Designing a minibinder against an Acidaminococcus head-tail connector protein

The target is a head-tail connector protein from Acidaminococcus, or possibly one domain of it.

Target sequence: MELKDFKNYLHIDDDLTDDDALIQDLMKAAREYIENSTGKAWTENDGSSLMVTCAKLLVNHWYSDRTLVSKSNVQEFNHSITSMLRLIEMSDAYPEKAVNGT

Starting binder sequence: SNLITYDELKSKVDDLLSKVPGINPRYKELIYEPARLTHSNMVAADDYRYDPALYRFYGTLFEAFITVLIEALKQVGVDPDDADELAAILRAQ

The two are predicted to dock like this:
């Protein structure tokens, strides 16, 4: 999970660092959201394109949500995320998230 | 302006899946939703190509769903070269 790759996805130049800390916080939140929603552990091995793509869409949505003005855009985004989460949940490529009692 | 139709995309996906024995039927059924979403976001991006914000929004979802569809196909056992060829066809739209 590379900050540079997420900035590129957001169309933010590498040398513009004003939002780096925010984007890193959003990347962490996206990882936690995906793990909690799917019961799968975050994996950056081969086959992780599904998780990484889902995380990039989440970060883009949360970073840019003030520029989206249409209810249909929100519904389309939610449908898209749900579809990706279901594929991750059912995939054999990802280990199950460990049960954490704390 | 000559966008692939959903029936054409579904036929290409069906052809790739037909070459793979023993696909988990529940996972296979889940692949068609990304295929439909790839197509619907492609059409939406084209419909809104003169609105920079909507073009970017639907274009972003289109590219994301290309990646998702291709990864799902590879995960069920489709030949990576065949899956990547489909990706190239979709990105040429």
């Amino acid at each position: 999970m590379e900050l540079k790759d997420f900035k590129n996805y957001l169309h933010i130049d590498d040398d513009l660092t004003d939002d780096d800390a925010l984007i890193q916080d959003l990347m962490k939140a996206a990882r936690e959201y995906i793990e909690n929603s799917t019961g799968k552990a975050w994996t950056e091995n081969d086959g992780s394109s599904l998780m990484v793509t889902c995380a990039k869409l989440l970060v883009n949505h949360w970073y840019s949500d003030r520029t989206l003005v249409s209810k249909s855009n929100v519904q389309e985004f939610n449908h898209s995320i749900t579809s990706m989460l279901r594929l991750i949940e059912m995939s054999d490529a990802y280990p199950e998230k460990a049960v954490n009692g704390t | 302006s000559n966008l692939i139709t959903y029936d054409e995309l579904k036929s290409k996906v069906d052809d790739l899946l037909s070459k793979v024995p023993g696909i988990n039927p529940r996972y296979k059924e889940l692949i068609y939703e990304p295929a439909r979403l790839t197509h619907s976001n492609m059409v939406a991006a084209d419909d809104y190509r003169y609105d920079p914000a909507l073009y970017r929004f639907y274009g972003t979802l289109f590219e994301a769903f290309i990646t998702v569809l291709i990864e799902a196909l590879k995960q069920v056992g489709v030949d990576p070269d065949d899956a990547d060829e489909l990706a190239a066809i979709l990105r040429a739209q």

All structures and binding effects here are computed predictions, not measurements, and may be mistaken.

Would F65R/E71D tighten or loosen the grip on the target, with the starting design as the reference? Loosen it greatly, the prediction says. Both positions lie in binder helix 3, where F65 rests against target S80, S83 and M84, and E71 against target G47 and L50. The variant cannot be placed reliably on the target. Burying a charged arginine beside M84 is plausibly costly, but the shorter acid at 71 may share the blame.

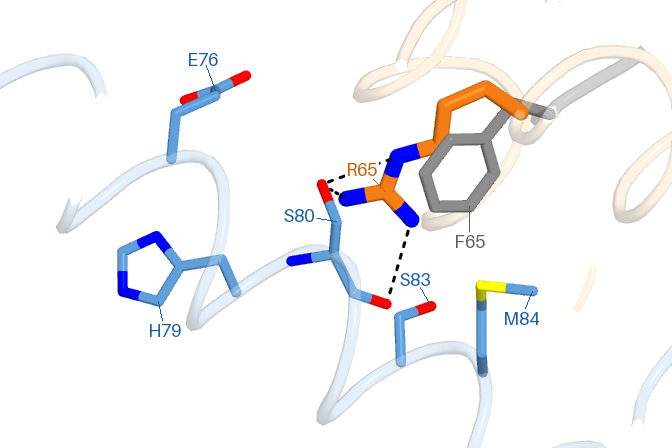
Binder F65R is shown with target E76, H79, S80, S83 and M84, the old side chain in gray, the new one in orange and the target's residues in blue. Dashes in these pictures mark polar contacts in a single prediction; some don't hold up in repeat predictions, and the text doesn't count them.

Is the A64F/Q75S variant expected to bind the target worse? Yes, worse. In helix 3 of the reference, A64 touches target L57, while Q75 hydrogen-bonds to target S91, Y94 and the backbone of G47. No dependable bound structure emerges for the variant. Phenylalanine may crowd its site and serine may be too short to reach glutamine's partners, though these effects cannot be separated here.

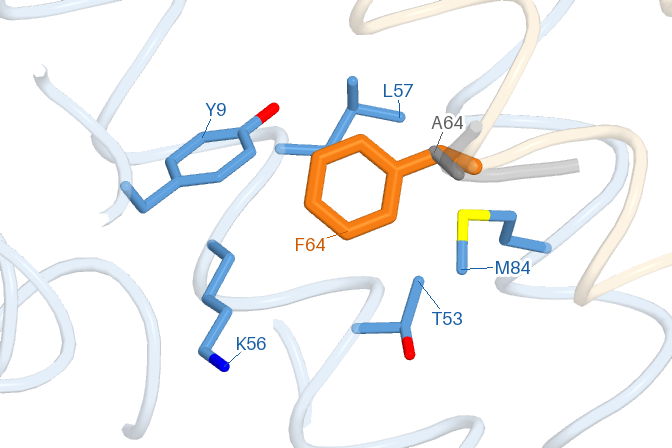
Binder A64F is shown with target Y9, T53, K56, L57 and M84.

Does F65S bring about stronger binding than that of the reference? No, predicted binding weakens. The ring that lay against target S80, S83 and M84 gives way to a small polar group, and the binder's placement becomes uncertain. With only one substitution involved, the result suggests that this patch needs nonpolar cover that serine cannot supply.

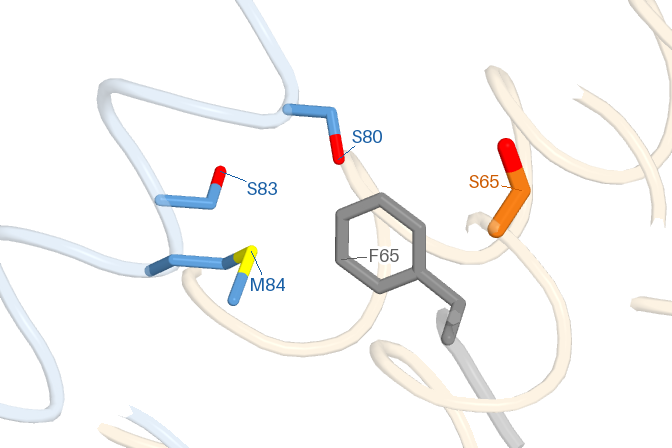
Binder F65S is shown with target S80, S83 and M84.

Does F65I compromise binding relative to the reference? No, it is a predicted improvement. Isoleucine keeps the contact with target M84 while giving up those with S80 and S83. In binder helix 2, L37 now meets target H79, and S40 and N41 hydrogen-bond to target E76. Binder Y58 and Q75 lose their hydrogen bonds to target N73 and Y94, respectively. A smaller side chain that remains hydrophobic may let helix 2 settle closer. F65I is carried forward in the new reference.

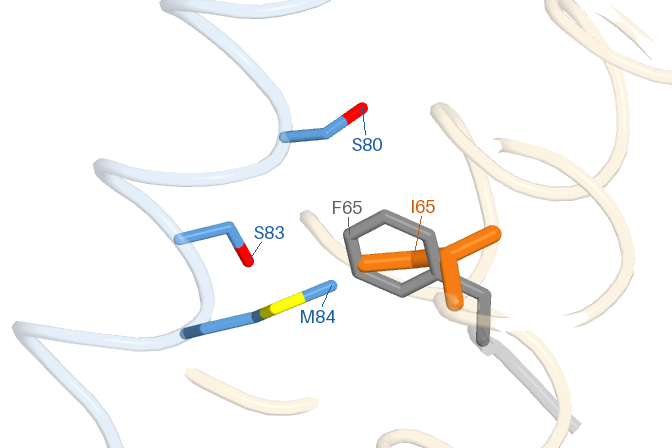
Binder F65I is shown with target S80, S83 and M84.

Is binding to the target diminished in the Q75V variant? Yes, it is predicted to be sharply diminished. Binder Q75 hydrogen-bonds to target S91 in the reference, which valine's short, nonpolar side chain cannot do. The variant's own contacts are too uncertain to describe, but the result fits the earlier variant containing Q75S: this position seems to need both reach and a polar tip.

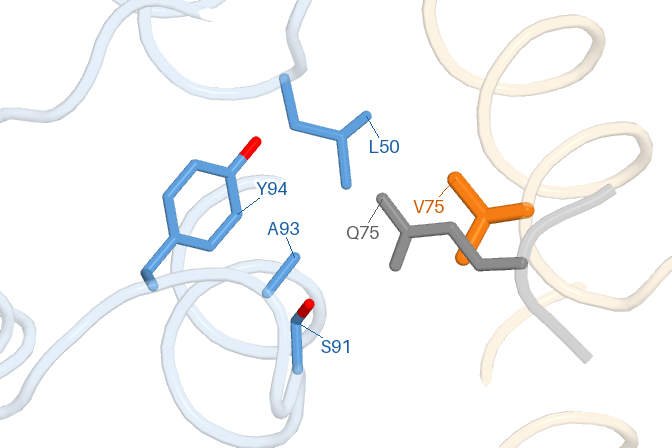
Binder Q75V is shown with target L50, S91, A93 and Y94.

What happens to binding in the V68A variant? It is predicted to go up. In binder helix 3, valine touches target L50, T53 and M84, whereas alanine touches only M84. Meanwhile, binder Q75 regains its hydrogen bond to target Y94. Trimming the side chain may let the helix sit more comfortably, outweighing the lost contacts. V68A joins F65I in the reference.

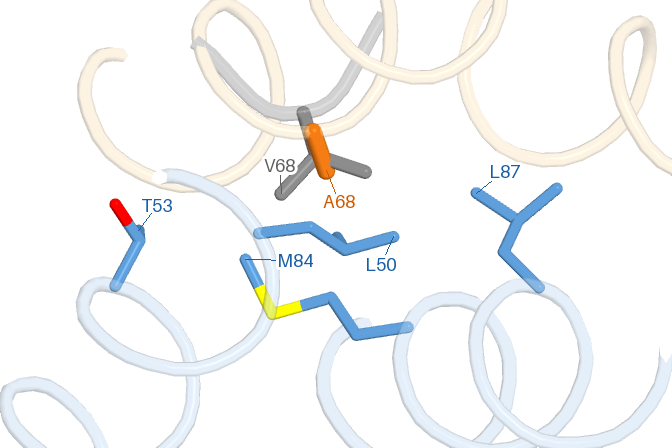
Binder V68A is shown with target L50, T53, M84 and L87.

Would L37M/L61D tighten or loosen the grip on the target? Neither, going by the prediction, although the binder shifts position. Binder residue 37 trades target H79 for E76, F77 and S80. In helix 3, L61 lies against target L57, E76 and F77; aspartate keeps L57 and hydrogen-bonds to target Y9 and N60. Along helix 2, binder L30 and E33 gain contacts while Y27 and P34 lose some. Gains and losses appear to cancel, and neither substitution is kept.

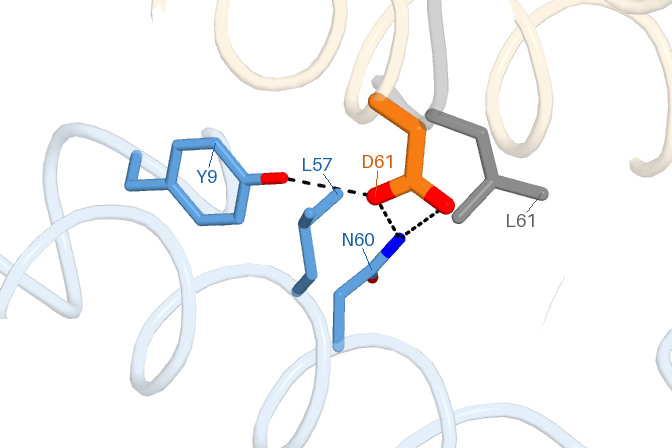
Binder L61D is shown with target Y9, L57 and N60, with the old binder laid onto the new pose.

Is the I65A/E71Y variant going to bind the target worse? Yes, far worse in the prediction. Binder I65 touches target M84, but alanine finds no lasting contact. Tyrosine at 71 retains glutamate's contact with target L50, leans on Y94 and hydrogen-bonds to S91 and Y94. Elsewhere, binder Y27 and P34 lose contact with target S91 and L87, respectively, and binder S40 loses its hydrogen bond to target E76. Too little bulk at 65 would fit the F65S result, though the tyrosine could also be disruptive.

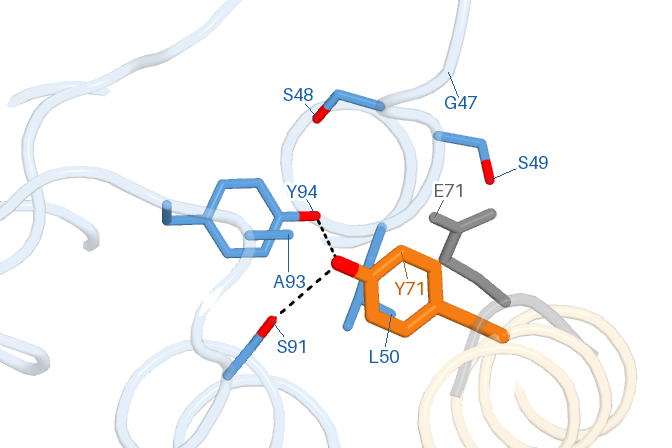
Binder E71Y is shown with target G47, S48, S49, L50, S91, A93 and Y94.

Does L61H bring about stronger binding than that of the reference? No, computed binding weakens greatly. Histidine keeps leucine's contacts with target L57 and F77, drops E76 and hydrogen-bonds to S80. Other contacts rearrange, with binder L30, L37 and T60 gaining partners and Y27, P34 and N41 losing them. A rigid polar ring may fit poorly between hydrophobic target residues. Polarity alone is an incomplete explanation, since aspartate is tolerated here alongside L37M in a shifted arrangement.

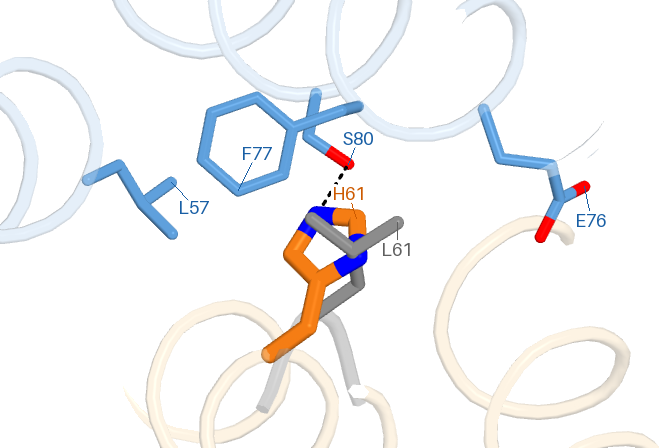
Binder L61H is shown with target L57, E76, F77 and S80.

Does L30S compromise binding relative to the reference? No, it is expected to roughly match it. In binder helix 2, L30 lies across target R86 and M90, whereas serine only grazes R86, L87 and M90. Binder E33 picks up a contact with target S83. Either the leucine contributes little or the new contact compensates for its loss. The reference keeps L30.

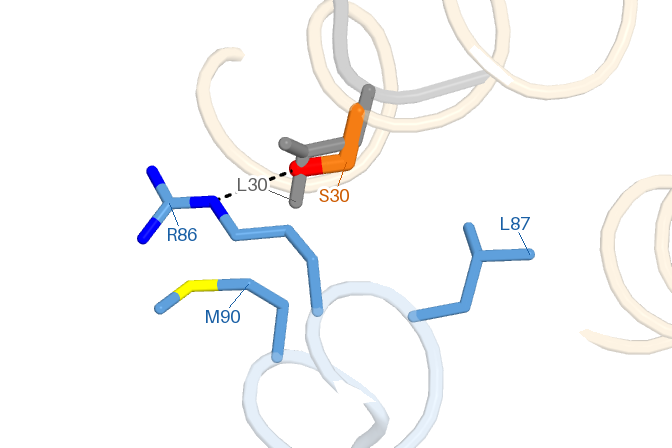
Binder L30S is shown with target R86, L87 and M90.

Is binding to the target diminished in the F62H variant? No; it is predicted to be enhanced. Neither phenylalanine nor histidine at this helix 3 position makes a persistent contact with the target, and binder S40 and N41 lose hydrogen bonds to target E76 and S80, respectively. The contacts do not explain the gain. F62H is carried forward with F65I and V68A.

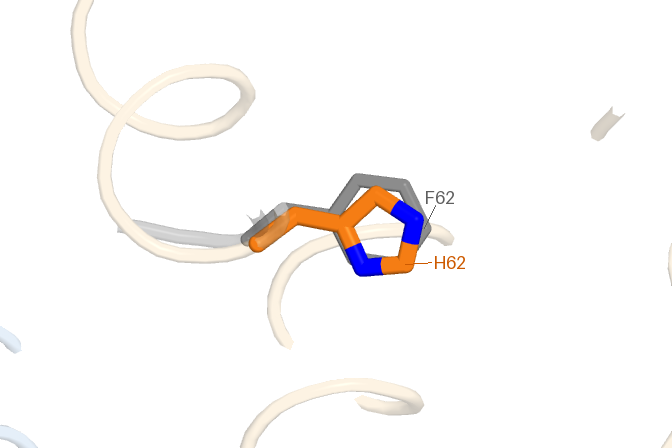
Binder F62H is shown, with no target residue close enough to be drawn.

What happens to binding in the Y27F variant? It is predicted to stay about level. Either ring at this position in binder helix 2 sits against target L87, M90 and S91. Phenylalanine lacks only tyrosine's hydroxyl, so that group appears to add little to the contact. The reference retains Y27.

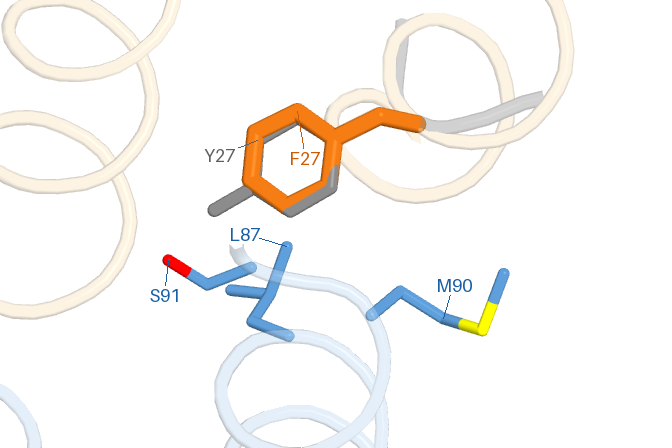
Binder Y27F is shown with target L87, M90 and S91.

Would F57I tighten or loosen the grip on the target? Loosen it substantially, as modelled. Both side chains at this helix 3 position touch target N73, but neighboring binder Y58 goes from hydrogen-bonding with N73 to simply touching it. Binder N41 gains a hydrogen bond to target S80, and binder I65 a contact with target M84. These changes do not account for so large a drop, though the flat ring may provide a fit that branched isoleucine cannot.

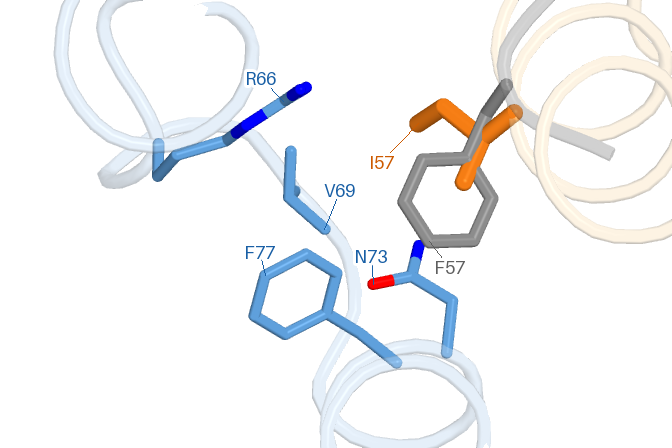
Binder F57I is shown with target R66, V69, N73 and F77.

Is the P34A/I65M variant expected to bind the target worse? No, better. In the current reference, binder I65 contacts target S80, while methionine spans both S80 and M84. In helix 2, P34 rests on target L87, while alanine only brushes S83 and L87. Binder L30 also gains target L87, and binder N41 hydrogen-bonds to target S80. Flexible methionine may fill its site better, and replacing proline may relax the helix, but neither is tested alone. Both enter the reference.

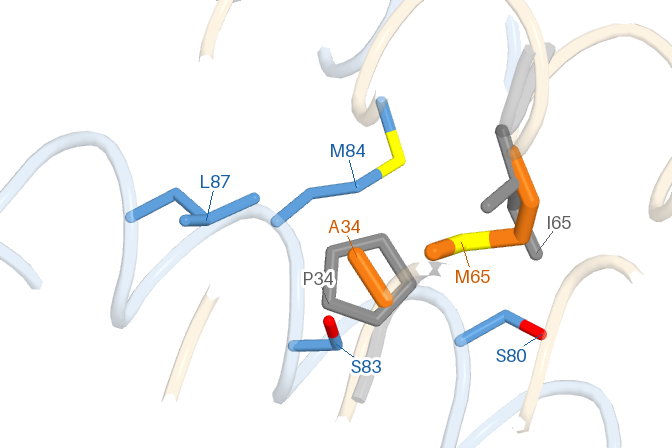
Binder I65M and P34A are shown with target S80, S83, M84 and L87.

Does A64L bring about stronger binding than that of the reference? No, modelled binding weakens. Binder A64 touches only target L57, whereas leucine reaches Y9, T53 and K56 as well. More contact need not mean a better fit: the larger side chain may prop helix 3 away from the target. The earlier variant containing A64F is consistent with that reading.

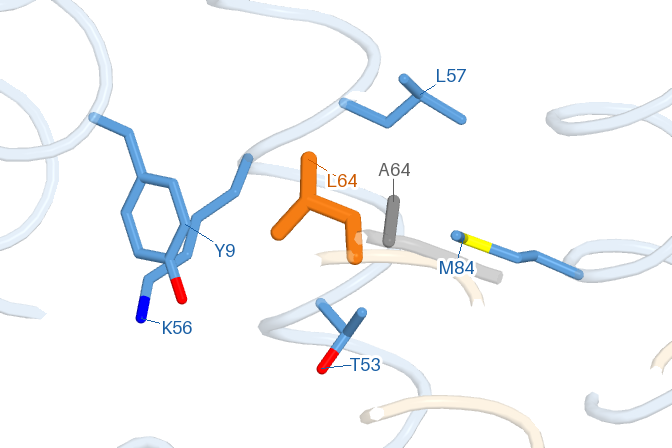
Binder A64L is shown with target Y9, T53, K56, L57 and M84.

Does A68F compromise binding relative to the reference? Yes, it is predicted to compromise it. Phenylalanine extends alanine's contact with target M84 to L50, T53, L87 and I88. However, binder A72 parts from target L87, and binder Q75 loses its hydrogen bond to target Y94. That same bond returns when valine is trimmed to alanine, suggesting that bulk at 68 disturbs the seating of the helix farther along.

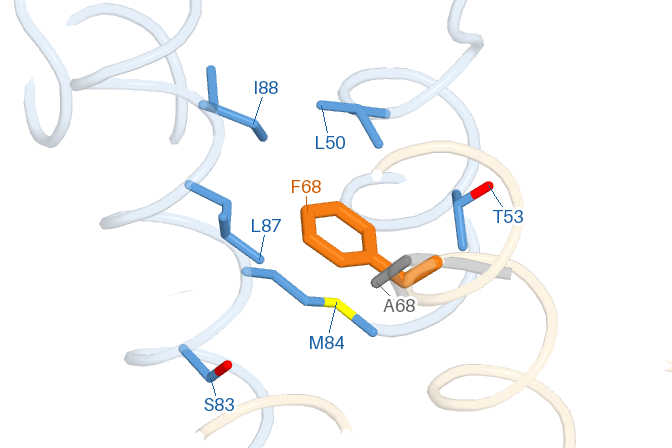
Binder A68F is shown with target L50, T53, S83, M84, L87 and I88.

Is binding to the target diminished in the I31V variant? No, predicted binding is essentially undiminished. In binder helix 2, isoleucine and valine alike make only glancing contact with target L87, so shortening the side chain probably removes little. Binder R26 gains a contact with target M90 without evident benefit, and the reference keeps I31.

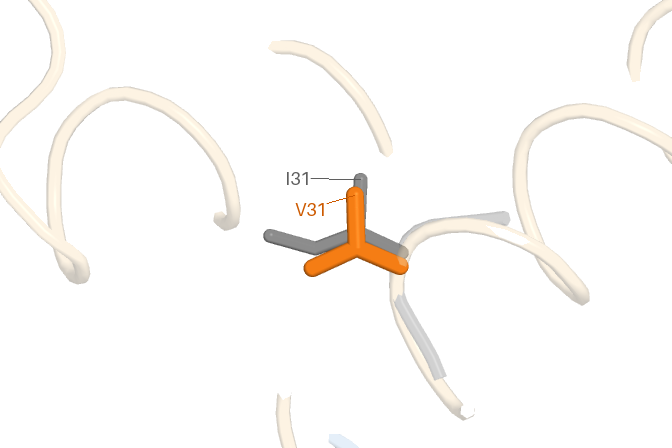
Binder I31V is shown, with no target residue near enough to be drawn.

The best design overall carries P34A/F62H/F65M/V68A relative to the start. It is predicted to bind far better than the starting design, and its interface is modelled with confidence.

Final binder sequence: SNLITYDELKSKVDDLLSKVPGINPRYKELIYEAARLTHSNMVAADDYRYDPALYRFYGTLHEAMITALIEALKQVGVDPDDADELAAILRAQ

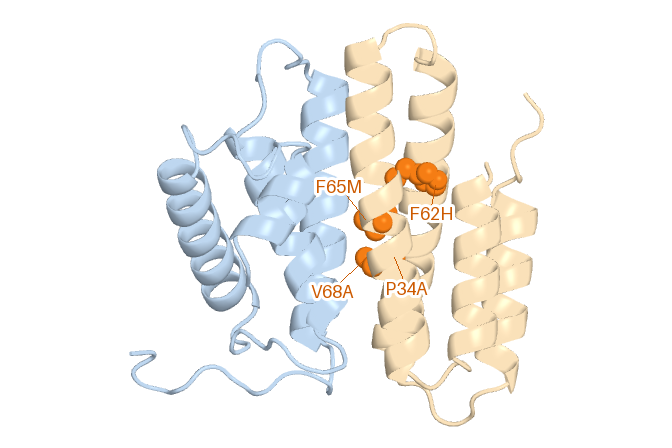
The whole final complex is shown with the target in pale blue, the binder in pale orange and the side chains that differ from the start as orange spheres.

The predictions favor a binder whose helix 3 carries most of the interface, with side chains sized to each site. They favor aromatic F57 against target N73, leucine at 61 against target L57 and F77, and a medium-sized hydrophobic residue, methionine or isoleucine, at 65 beside target S80 and M84. Alanine is preferred at 64 and 68, facing target L57 and M84, and glutamine at 75 supplies the long polar side chain that reaches target S91 and Y94. Histidine is favored at binder 62, for reasons the contacts leave open.

Binder helix 2 appears more forgiving. Either tyrosine or phenylalanine at 27 covers target L87 and M90, positions 30 and 31 tolerate smaller residues, and alanine at 34 is favored together with M65. The predictions argue against bulk at 64 or 68, a tiny residue or probably a charged one at 65, isoleucine at 57, histidine at 61 and a short side chain at 75. On this target, they reward a snug fit over simply adding contacts.